Substitutions in a nanobody against a ribonuclease P protein

The target was the ribonuclease P protein component from Chromatiaceae.

Target sequence: MFAEPKRTGKSGFVVLYRYNELEQPRLGLAISKKCARRAVDRNRLKRIVRESFRIHRERLPGVDIVVLCSHGATSHPNRRLFQALEQAWASIRNTACAAS

Starting nanobody, numbered sequentially along its chain: EVQLQESGGGLVQAGGSLRLSCAASGSISSFYSSGWYRQAPGKQREVVAVIMNTGRTNYVDSVKGRFTISRDNAKNTVYLQMNSLKPEDTAVYYCNVRLRSEGLRREWGKGTLVTVSS

This is the structural model for those sequences.
Amino acid sequence: MFAEPKRTGKSGFVVLYRYNELEQPRLGLAISKKCARRAVDRNRLKRIVRESFRIHRERLPGVDIVVLCSHGATSHPNRRLFQALEQAWASIRNTACAAS
Amino acid sequence: EVQLQESGGGLVQAGGSLRLSCAASGSISSFYSSGWYRQAPGKQREVVAVIMNTGRTNYVDSVKGRFTISRDNAKNTVYLQMNSLKPEDTAVYYCNVRLRSEGLRREWGKGTLVTVSS
């Protein structure tokens, strides 16, 4: 039986994740028009998520991640969006360490 | 700080066996995971085998049934038993650990060369 994905995130990001067995984190994006109507806004959010993941991936466990946005995500400044993602990555690490 | 020392690499004929060892300066029971990676000339480093602190193991498909990762907590050593070696297994093999108390920071060994002749 496959486990349901876990959830974390704040400030307009929803981060779904599921641990994998090969110690390689992988990122997917599902930034929809419902949360970011303009393409420039979706591209901005995607760039922020990809950059945050690139910076922090070496400290992530083996995890398959999908990042979604929710209403209000585009209204936050870049700094707040990066901080929210850092907290999500930390939550994923902490959960992995606790389950060990 | 954790230091890793690999040993057991060398030249072996196809069909042969080698056992790699990775001695850690810290307690391996405190690691989140330990593993073996390899890098062949002109290729990216790839995972070969991982053992979790729970004892659970996993392998890349190309080595399943031929390689076995294990550990000895009393000796703070992680092993890779490599059987039925093939020329395509030729690579530098690296030991890697993930440090639980340091936010899963990776530590790498210096690598040991394995050459499999046809």

All structures and binding outcomes described here came from computation, and none was measured in an experiment.

Step 1. The starting nanobody received Tyr32Ile in CDR1 and Glu102Phe in CDR3. Tyr32 had rested against the target's Glu23, Pro61, Ala96 and Ser100, while Glu102 had formed a backbone hydrogen bond with target Arg59. The predicted effect was strongly negative, and no reliable binding arrangement emerged. Isoleucine may have been too small to replace the ring, or an acid near Arg59 may have been missed.

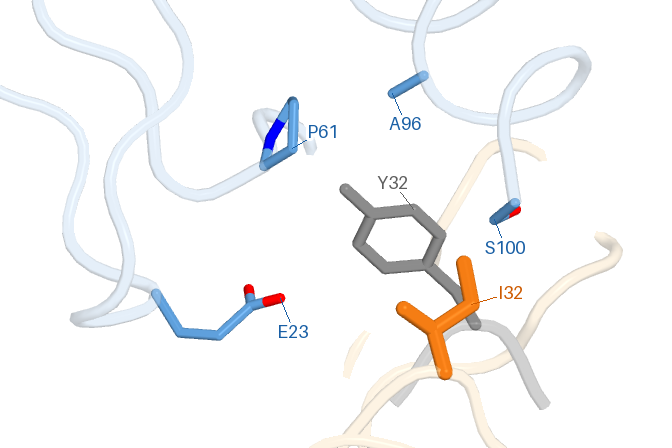
Tyr32Ile, with the old side chain in gray, the new one in orange, and target Glu23, Pro61, Ala96 and Ser100 in blue. Throughout, dashed lines are the polar contacts of just the one model drawn; the text goes by what most predictions agree on, which may be fewer bonds.

Step 2. Val50Arg and Met52Gln altered CDR2, where Val50 had lain against target Glu23 and Met52 had only grazed it. The predicted effect was neutral, so the starting design remained the current lead. Arg50 added a salt bridge to Glu23, whereas Gln52 made no lasting contact. The cost of stripping water from the charged groups may have offset the new attraction.

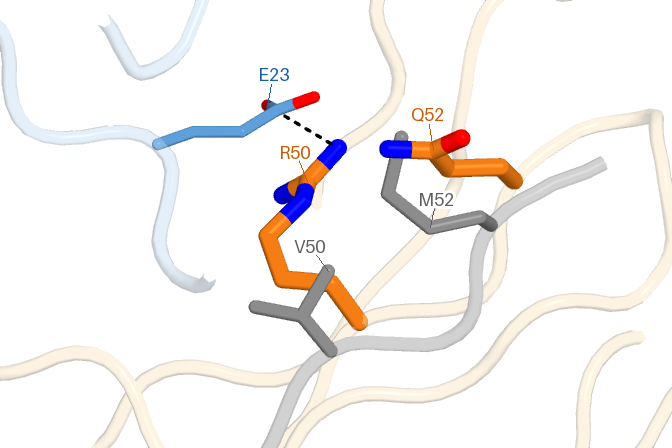
Val50Arg and Met52Gln beside target Glu23.

Step 3. Ser33Arg in CDR1 was paired with Gly103Asp in CDR3. Ser33 had brushed target Glu23, and Gly103 had brushed target Arg59 and Arg93. The pair had a strongly negative predicted effect and left the placement of the nanobody uncertain. Both new charges were opposite to those of their former neighbours, so apparent charge complementarity was not enough. The contacts offered no explanation.

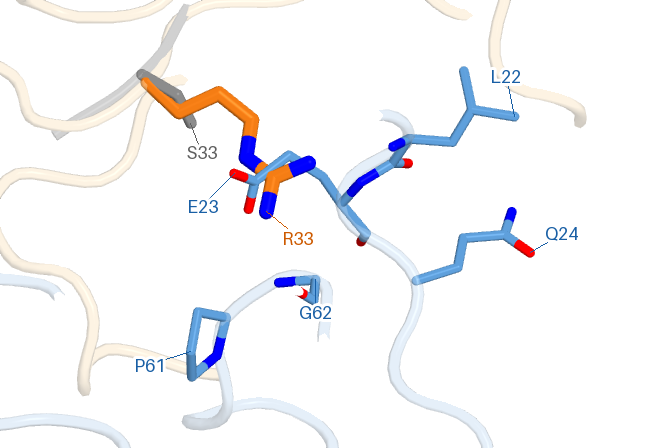
Ser33Arg laid onto the earlier pose, near target Leu22, Glu23, Gln24, Pro61 and Gly62.

Step 4. Arg98Asn and Glu102Trp both fell in CDR3. Arg98 had formed a salt bridge with target Glu23 and hydrogen bonds to the backbone of target Glu58 and Leu60; Glu102 had bonded through its backbone to target Arg59. Again the predicted effect was strongly negative, with no dependable model of the complex. Asparagine may have been too short to reach the target backbone, and a bulky tryptophan may have disturbed the loop.

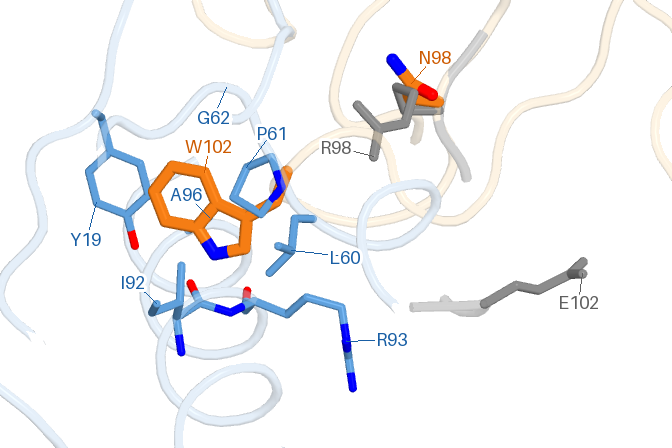
Arg98Asn and Glu102Trp laid onto the earlier pose, with target residues including Leu60, Pro61, Arg93 and Ala96.

Step 5. Tyr32Asp was combined with Tyr59Phe in CDR2. The nanobody's Tyr32 had covered target Glu23, Pro61, Ala96 and Ser100, while its Tyr59 had scarcely reached target Leu22. The predicted effect proved strongly negative, and the variant could not be placed with confidence. Tyr59Phe removed only a peripheral hydroxyl, so suspicion fell on Asp32, which put a small acid where a ring had met nonpolar residues and another acid.

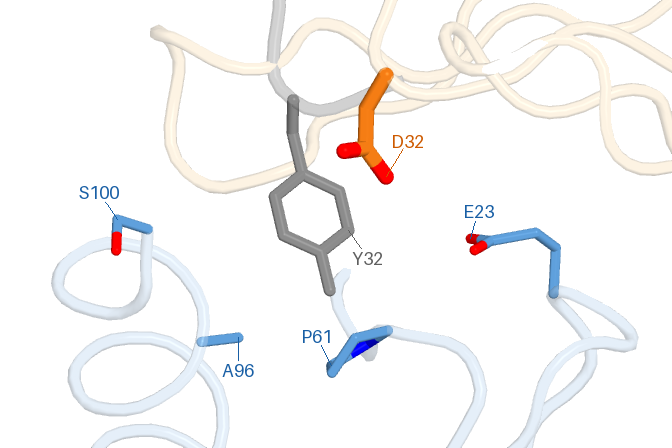
Tyr32Asp with target Glu23, Pro61, Ala96 and Ser100.

Step 6. Arg100Val and Arg105Asp replaced arginines in CDR3. The first had touched target Cys97 and hydrogen-bonded to target Ser100, and the second had lain along target Arg59. The predicted effect was negative, and the binding arrangement was uncertain. An aspartate might have attracted Arg59, but it lacked the long side chain that had packed there. The two substitutions' contributions could not be separated.

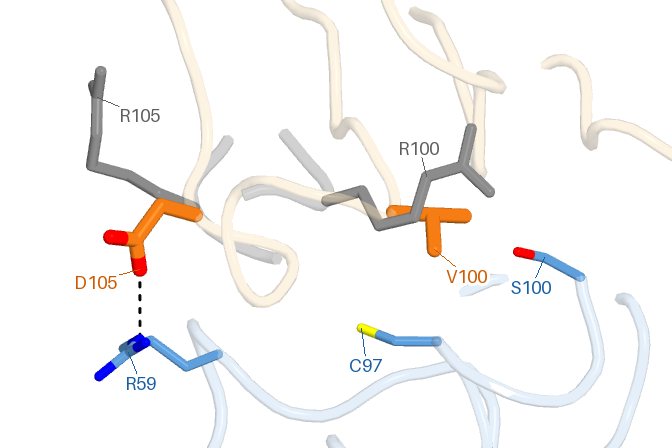
Arg100Val and Arg105Asp with target Arg59, Cys97 and Ser100.

Step 7. Thr54Ser in CDR2 accompanied Arg100Ala. Thr54 had made no persistent contact, whereas the nanobody's Arg100 had engaged target Cys97 and Ser100. With a neutral predicted effect, the current lead stayed in place. Ser54 just reached target Ser100, and Ala100 kept only a faint contact with Cys97. The arginine's hydrogen bond therefore seemed dispensable, which pointed to Asp105 or the branched valine as the trouble in step 6.

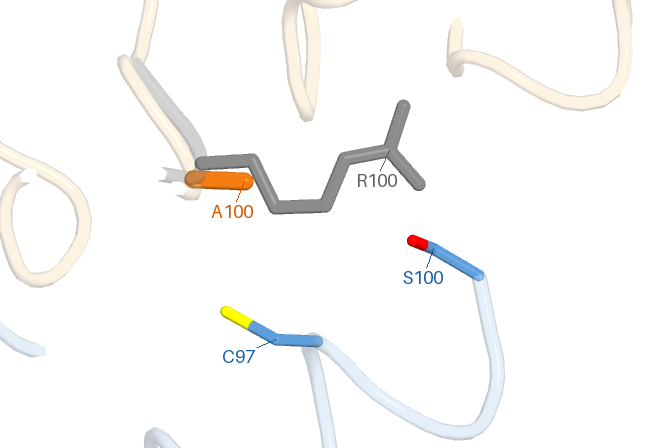
Arg100Ala with target Cys97 and Ser100.

Step 8. Asn53Ser in CDR2 came with Leu104Met in CDR3. Asn53 had skimmed target Ser100, and Leu104 had sat against target Pro61, Arg93 and Cys97. The predicted effect was positive, and this variant became the current lead. Ser53 stayed marginal, while Met104 kept leucine's partners and added target Ala96. The nanobody's Arg98 also gained contact with target Pro61, and its Arg106 a salt bridge to target Glu23. Flexible methionine plausibly fitted the patch between loop and helix better, although it was not tested alone.

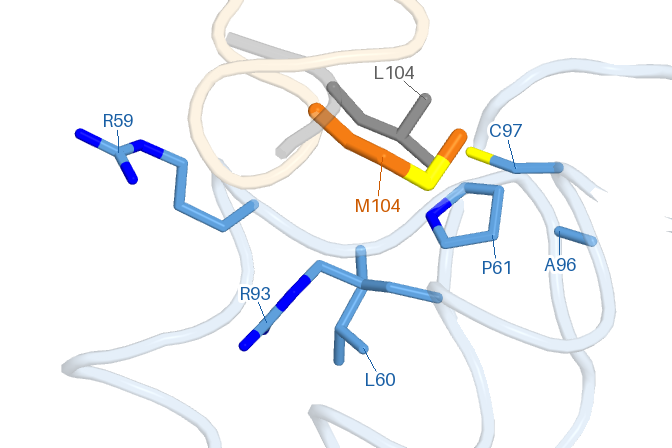
Leu104Met with target residues including Pro61, Arg93, Ala96 and Cys97.

Step 9. Ser53Tyr and Asn58Asp were introduced into CDR2. Ser53 had lightly touched target Ser100, while Asn58 had packed against target Glu21 and hydrogen-bonded to its backbone. The predicted effect was negative. Tyr53 found no stable partner, and Asp58 merely brushed target Leu22. Despite new contacts elsewhere, the nanobody's Arg56 lost its salt bridge to Glu21, and its Tyr32 left target Ala96 and Ser100. Aspartate, unable to donate a side-chain hydrogen bond, was probably also repelled by Glu21.

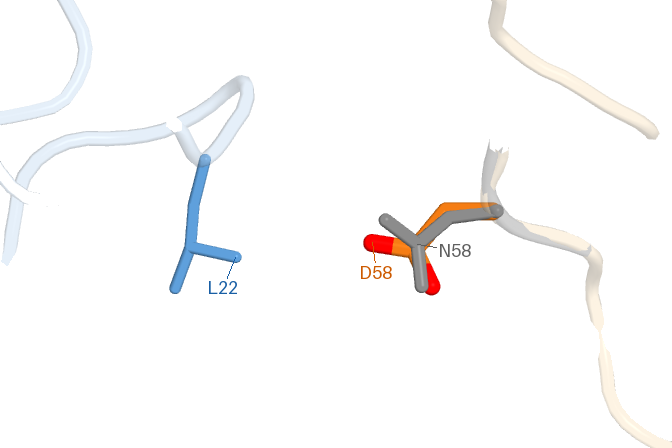
Asn58Asp near target Leu22, with the old binder laid onto the new pose.

Step 10. Arg98Gln and Gly103Arg changed CDR3. Arg98 had bridged to target Glu23, bonded to the backbone of target Glu58 and Leu60, and touched target Pro61; Gly103 had grazed target Arg59 and Arg93. Together they had a positive predicted effect and were carried forward in the current lead. Gln98 retained only the bond to Leu60, while the nanobody's Arg106 gained one to the Glu58 backbone. Arg103 packed against Arg93 despite the positive charge of both nearby target arginines. Added packing and rearranged hydrogen bonds may have outweighed that repulsion and the lost salt bridge.

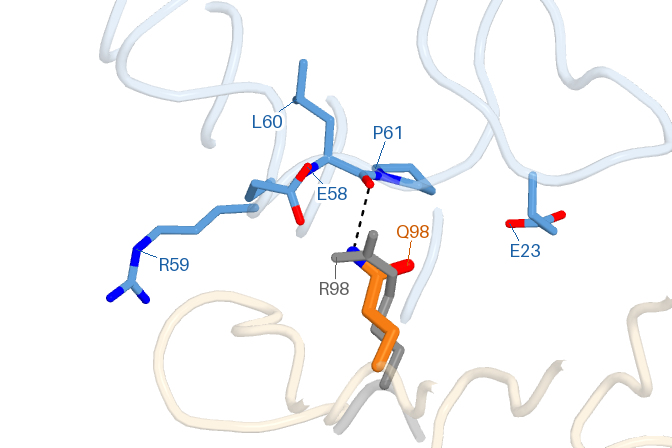
Arg98Gln with target Glu23, Glu58, Arg59, Leu60 and Pro61.

Step 11. Tyr32Thr and Glu102Leu were tried together. In the current lead, Tyr32 had contacted target Pro61, Ala96 and Ser100, and Glu102 had retained its backbone bond to target Arg59. A strongly negative predicted effect followed, without a trustworthy pose. Threonine probably could not span the surface the ring had covered. Leucine could in principle have kept a backbone bond, so any harm at 102 more likely involved charge or loop shape.

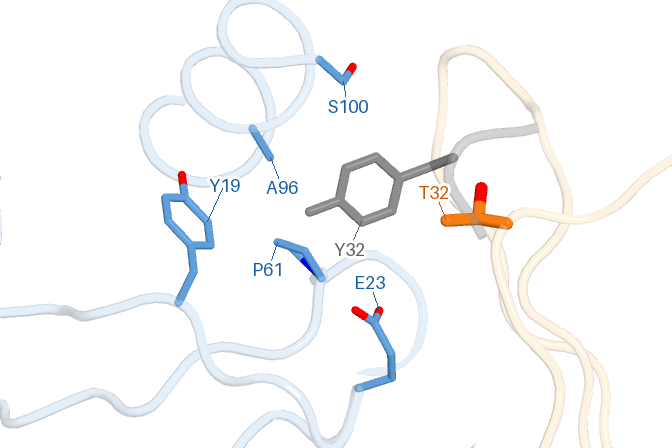
Tyr32Thr with target Tyr19, Glu23, Pro61, Ala96 and Ser100.

Step 12. Val50Thr was joined by Arg103Tyr. Val50 had touched target Leu22 and Glu23, and Arg103 had lain against target Arg93, close to Arg59. The predicted effect was negative. Thr50 kept Glu23 but lost Leu22, perhaps because its hydroxyl suited that nonpolar neighbour less than a methyl group did. Tyr103 still packed on Arg93, and relieving the like-charge encounter did not rescue the pair.

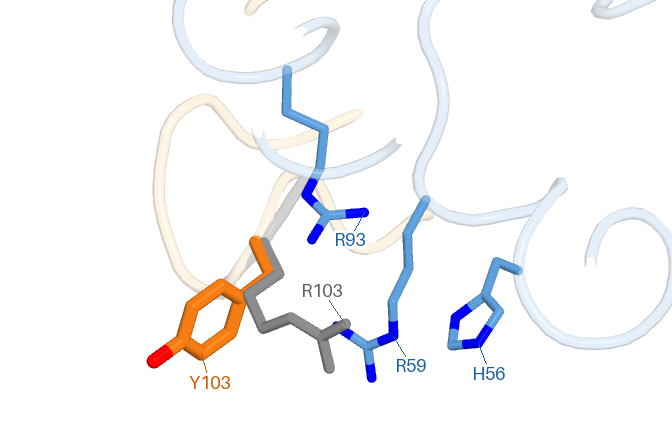
Arg103Tyr with target His56, Arg59 and Arg93.

Step 13. The next substitutions were Tyr32His and Arg100Tyr. Tyr32 had rested on target Pro61, Ala96 and Ser100, and the nanobody's Arg100 had packed against and hydrogen-bonded to that same serine. Their predicted effect was strongly negative. His32 bonded to target Glu23 but gave up the tyrosine's packing, while Tyr100 touched the serine without bonding. The nanobody's Val47 also lost target Gln24, and its Arg106 lost the bond to the target's Glu58 backbone. Since alanine had been tolerated at 100, lost packing at 32 seemed the likelier cause.

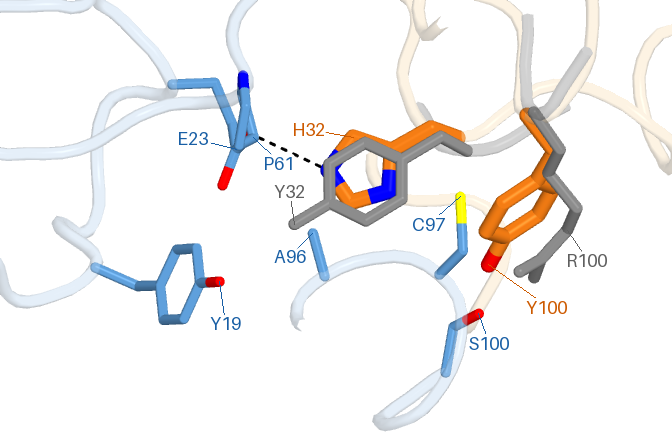
Tyr32His and Arg100Tyr with target residues including Glu23, Pro61, Ala96 and Ser100.

Step 14. Arg103Gly restored the original glycine alongside Met104Phe. Arg103 had packed on target Arg93, and Met104 had touched target Pro61, Arg93, Ala96 and Cys97. The predicted effect came out negative. Gly103 hardly reached the target, while Phe104 kept methionine's partners and added target Arg59. Either the arginine's packing was missed or the rigid ring fitted less comfortably despite its wider reach.

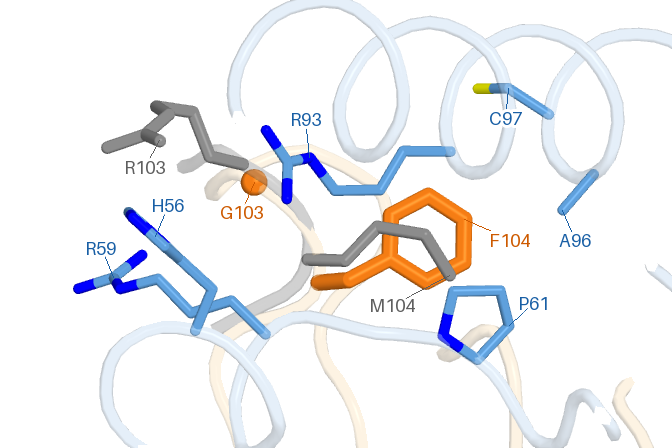
Arg103Gly and Met104Phe with target residues including Arg59, Pro61, Arg93, Ala96 and Cys97.

Step 15. Ser53Asn restored the original asparagine in CDR2, together with Thr57Ala. Neither old residue had held a steady contact with the target. The predicted effect was positive, and the current lead took on both substitutions. Neither new residue engaged the target consistently, and the nanobody's Arg100 lost its packing on target Ser100. The contacts did not explain the gain, though an indirect influence on CDR2 shape was possible.

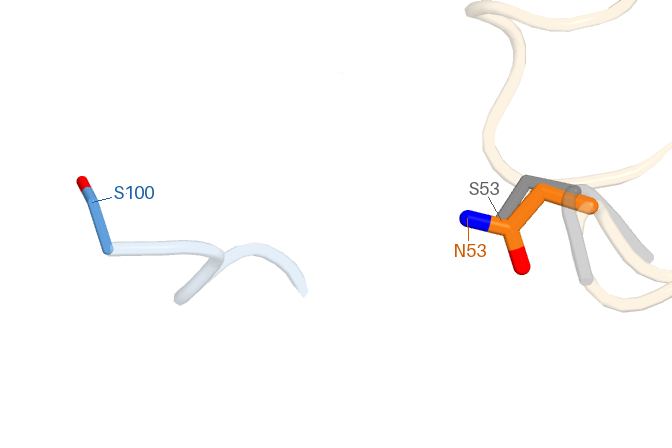
Ser53Asn with target Ser100.

Step 16. Gln98Phe and Arg103Trp placed aromatic rings in CDR3. Gln98 had hydrogen-bonded to the backbone of target Leu60, and Arg103 had packed against target Arg59 and Arg93. The predicted effect was strongly negative. Phe98 touched target Arg59, Leu60 and Pro61 but made no hydrogen bond, and Trp103 only skimmed Arg59. The nanobody's Tyr32 and Ser33 gained contacts with target Glu23, but its Met104 lost target Pro61 and Ala96. The rings probably shifted the loop out of its favoured fit.

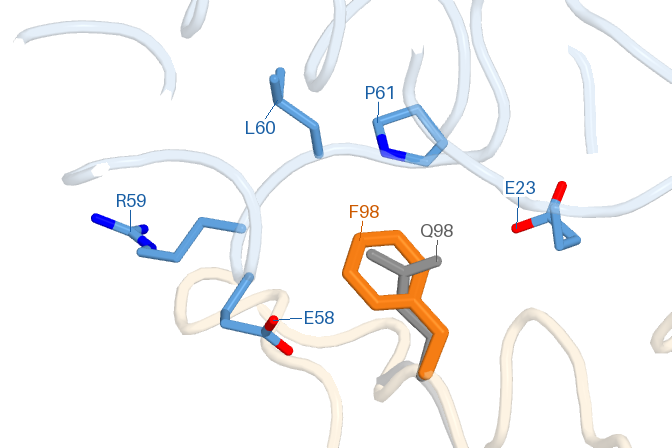
Gln98Phe with target Glu23, Glu58, Arg59, Leu60 and Pro61.

The best design came from step 15 and carried Thr57Ala, Arg98Gln, Gly103Arg and Leu104Met. Its interface was modelled with confidence, and its predicted binding was far better than that of the starting nanobody.

Final sequence: EVQLQESGGGLVQAGGSLRLSCAASGSISSFYSSGWYRQAPGKQREVVAVIMNTGRANYVDSVKGRFTISRDNAKNTVYLQMNSLKPEDTAVYYCNVQLRSERMRREWGKGTLVTVSS

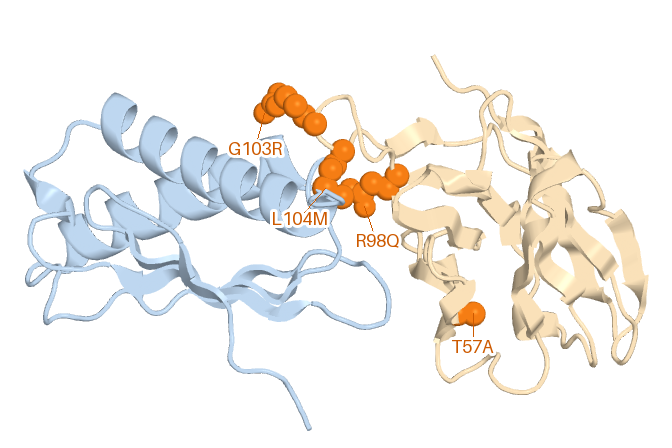
The final complex, with the target in pale blue, the nanobody in pale orange and side chains that differ from the start as orange spheres.

Because substitutions came in pairs, the preferences at single positions remained inferences. On the target surface formed by Pro61 and the helix bearing Arg93, Ala96 and Cys97, the predictions favoured tyrosine at nanobody position 32 and flexible, nonpolar methionine at 104. Along the target loop from Glu58 to Leu60, they favoured backbone hydrogen bonds from the nanobody's Gln98, Glu102 and Arg106, the last also forming a salt bridge with Glu58. Long arginine side chains at nanobody positions 103 and 105 packed against target Arg59, and the former against Arg93, despite their like charge.

At the target loop from Glu21 to Gln24, the preferred design used Val47, Val50 and Met52 for packing, with Tyr37 and Asn58 supplying hydrogen bonds. The predictions disfavoured variants that replaced the nanobody's Tyr32, put hydrophobic residues at its position 102, aromatic rings at 98 or 103, or aspartate at 58, 103 or 105. Overall, they favoured close packing and backbone hydrogen bonds over the simple pairing of opposite charges.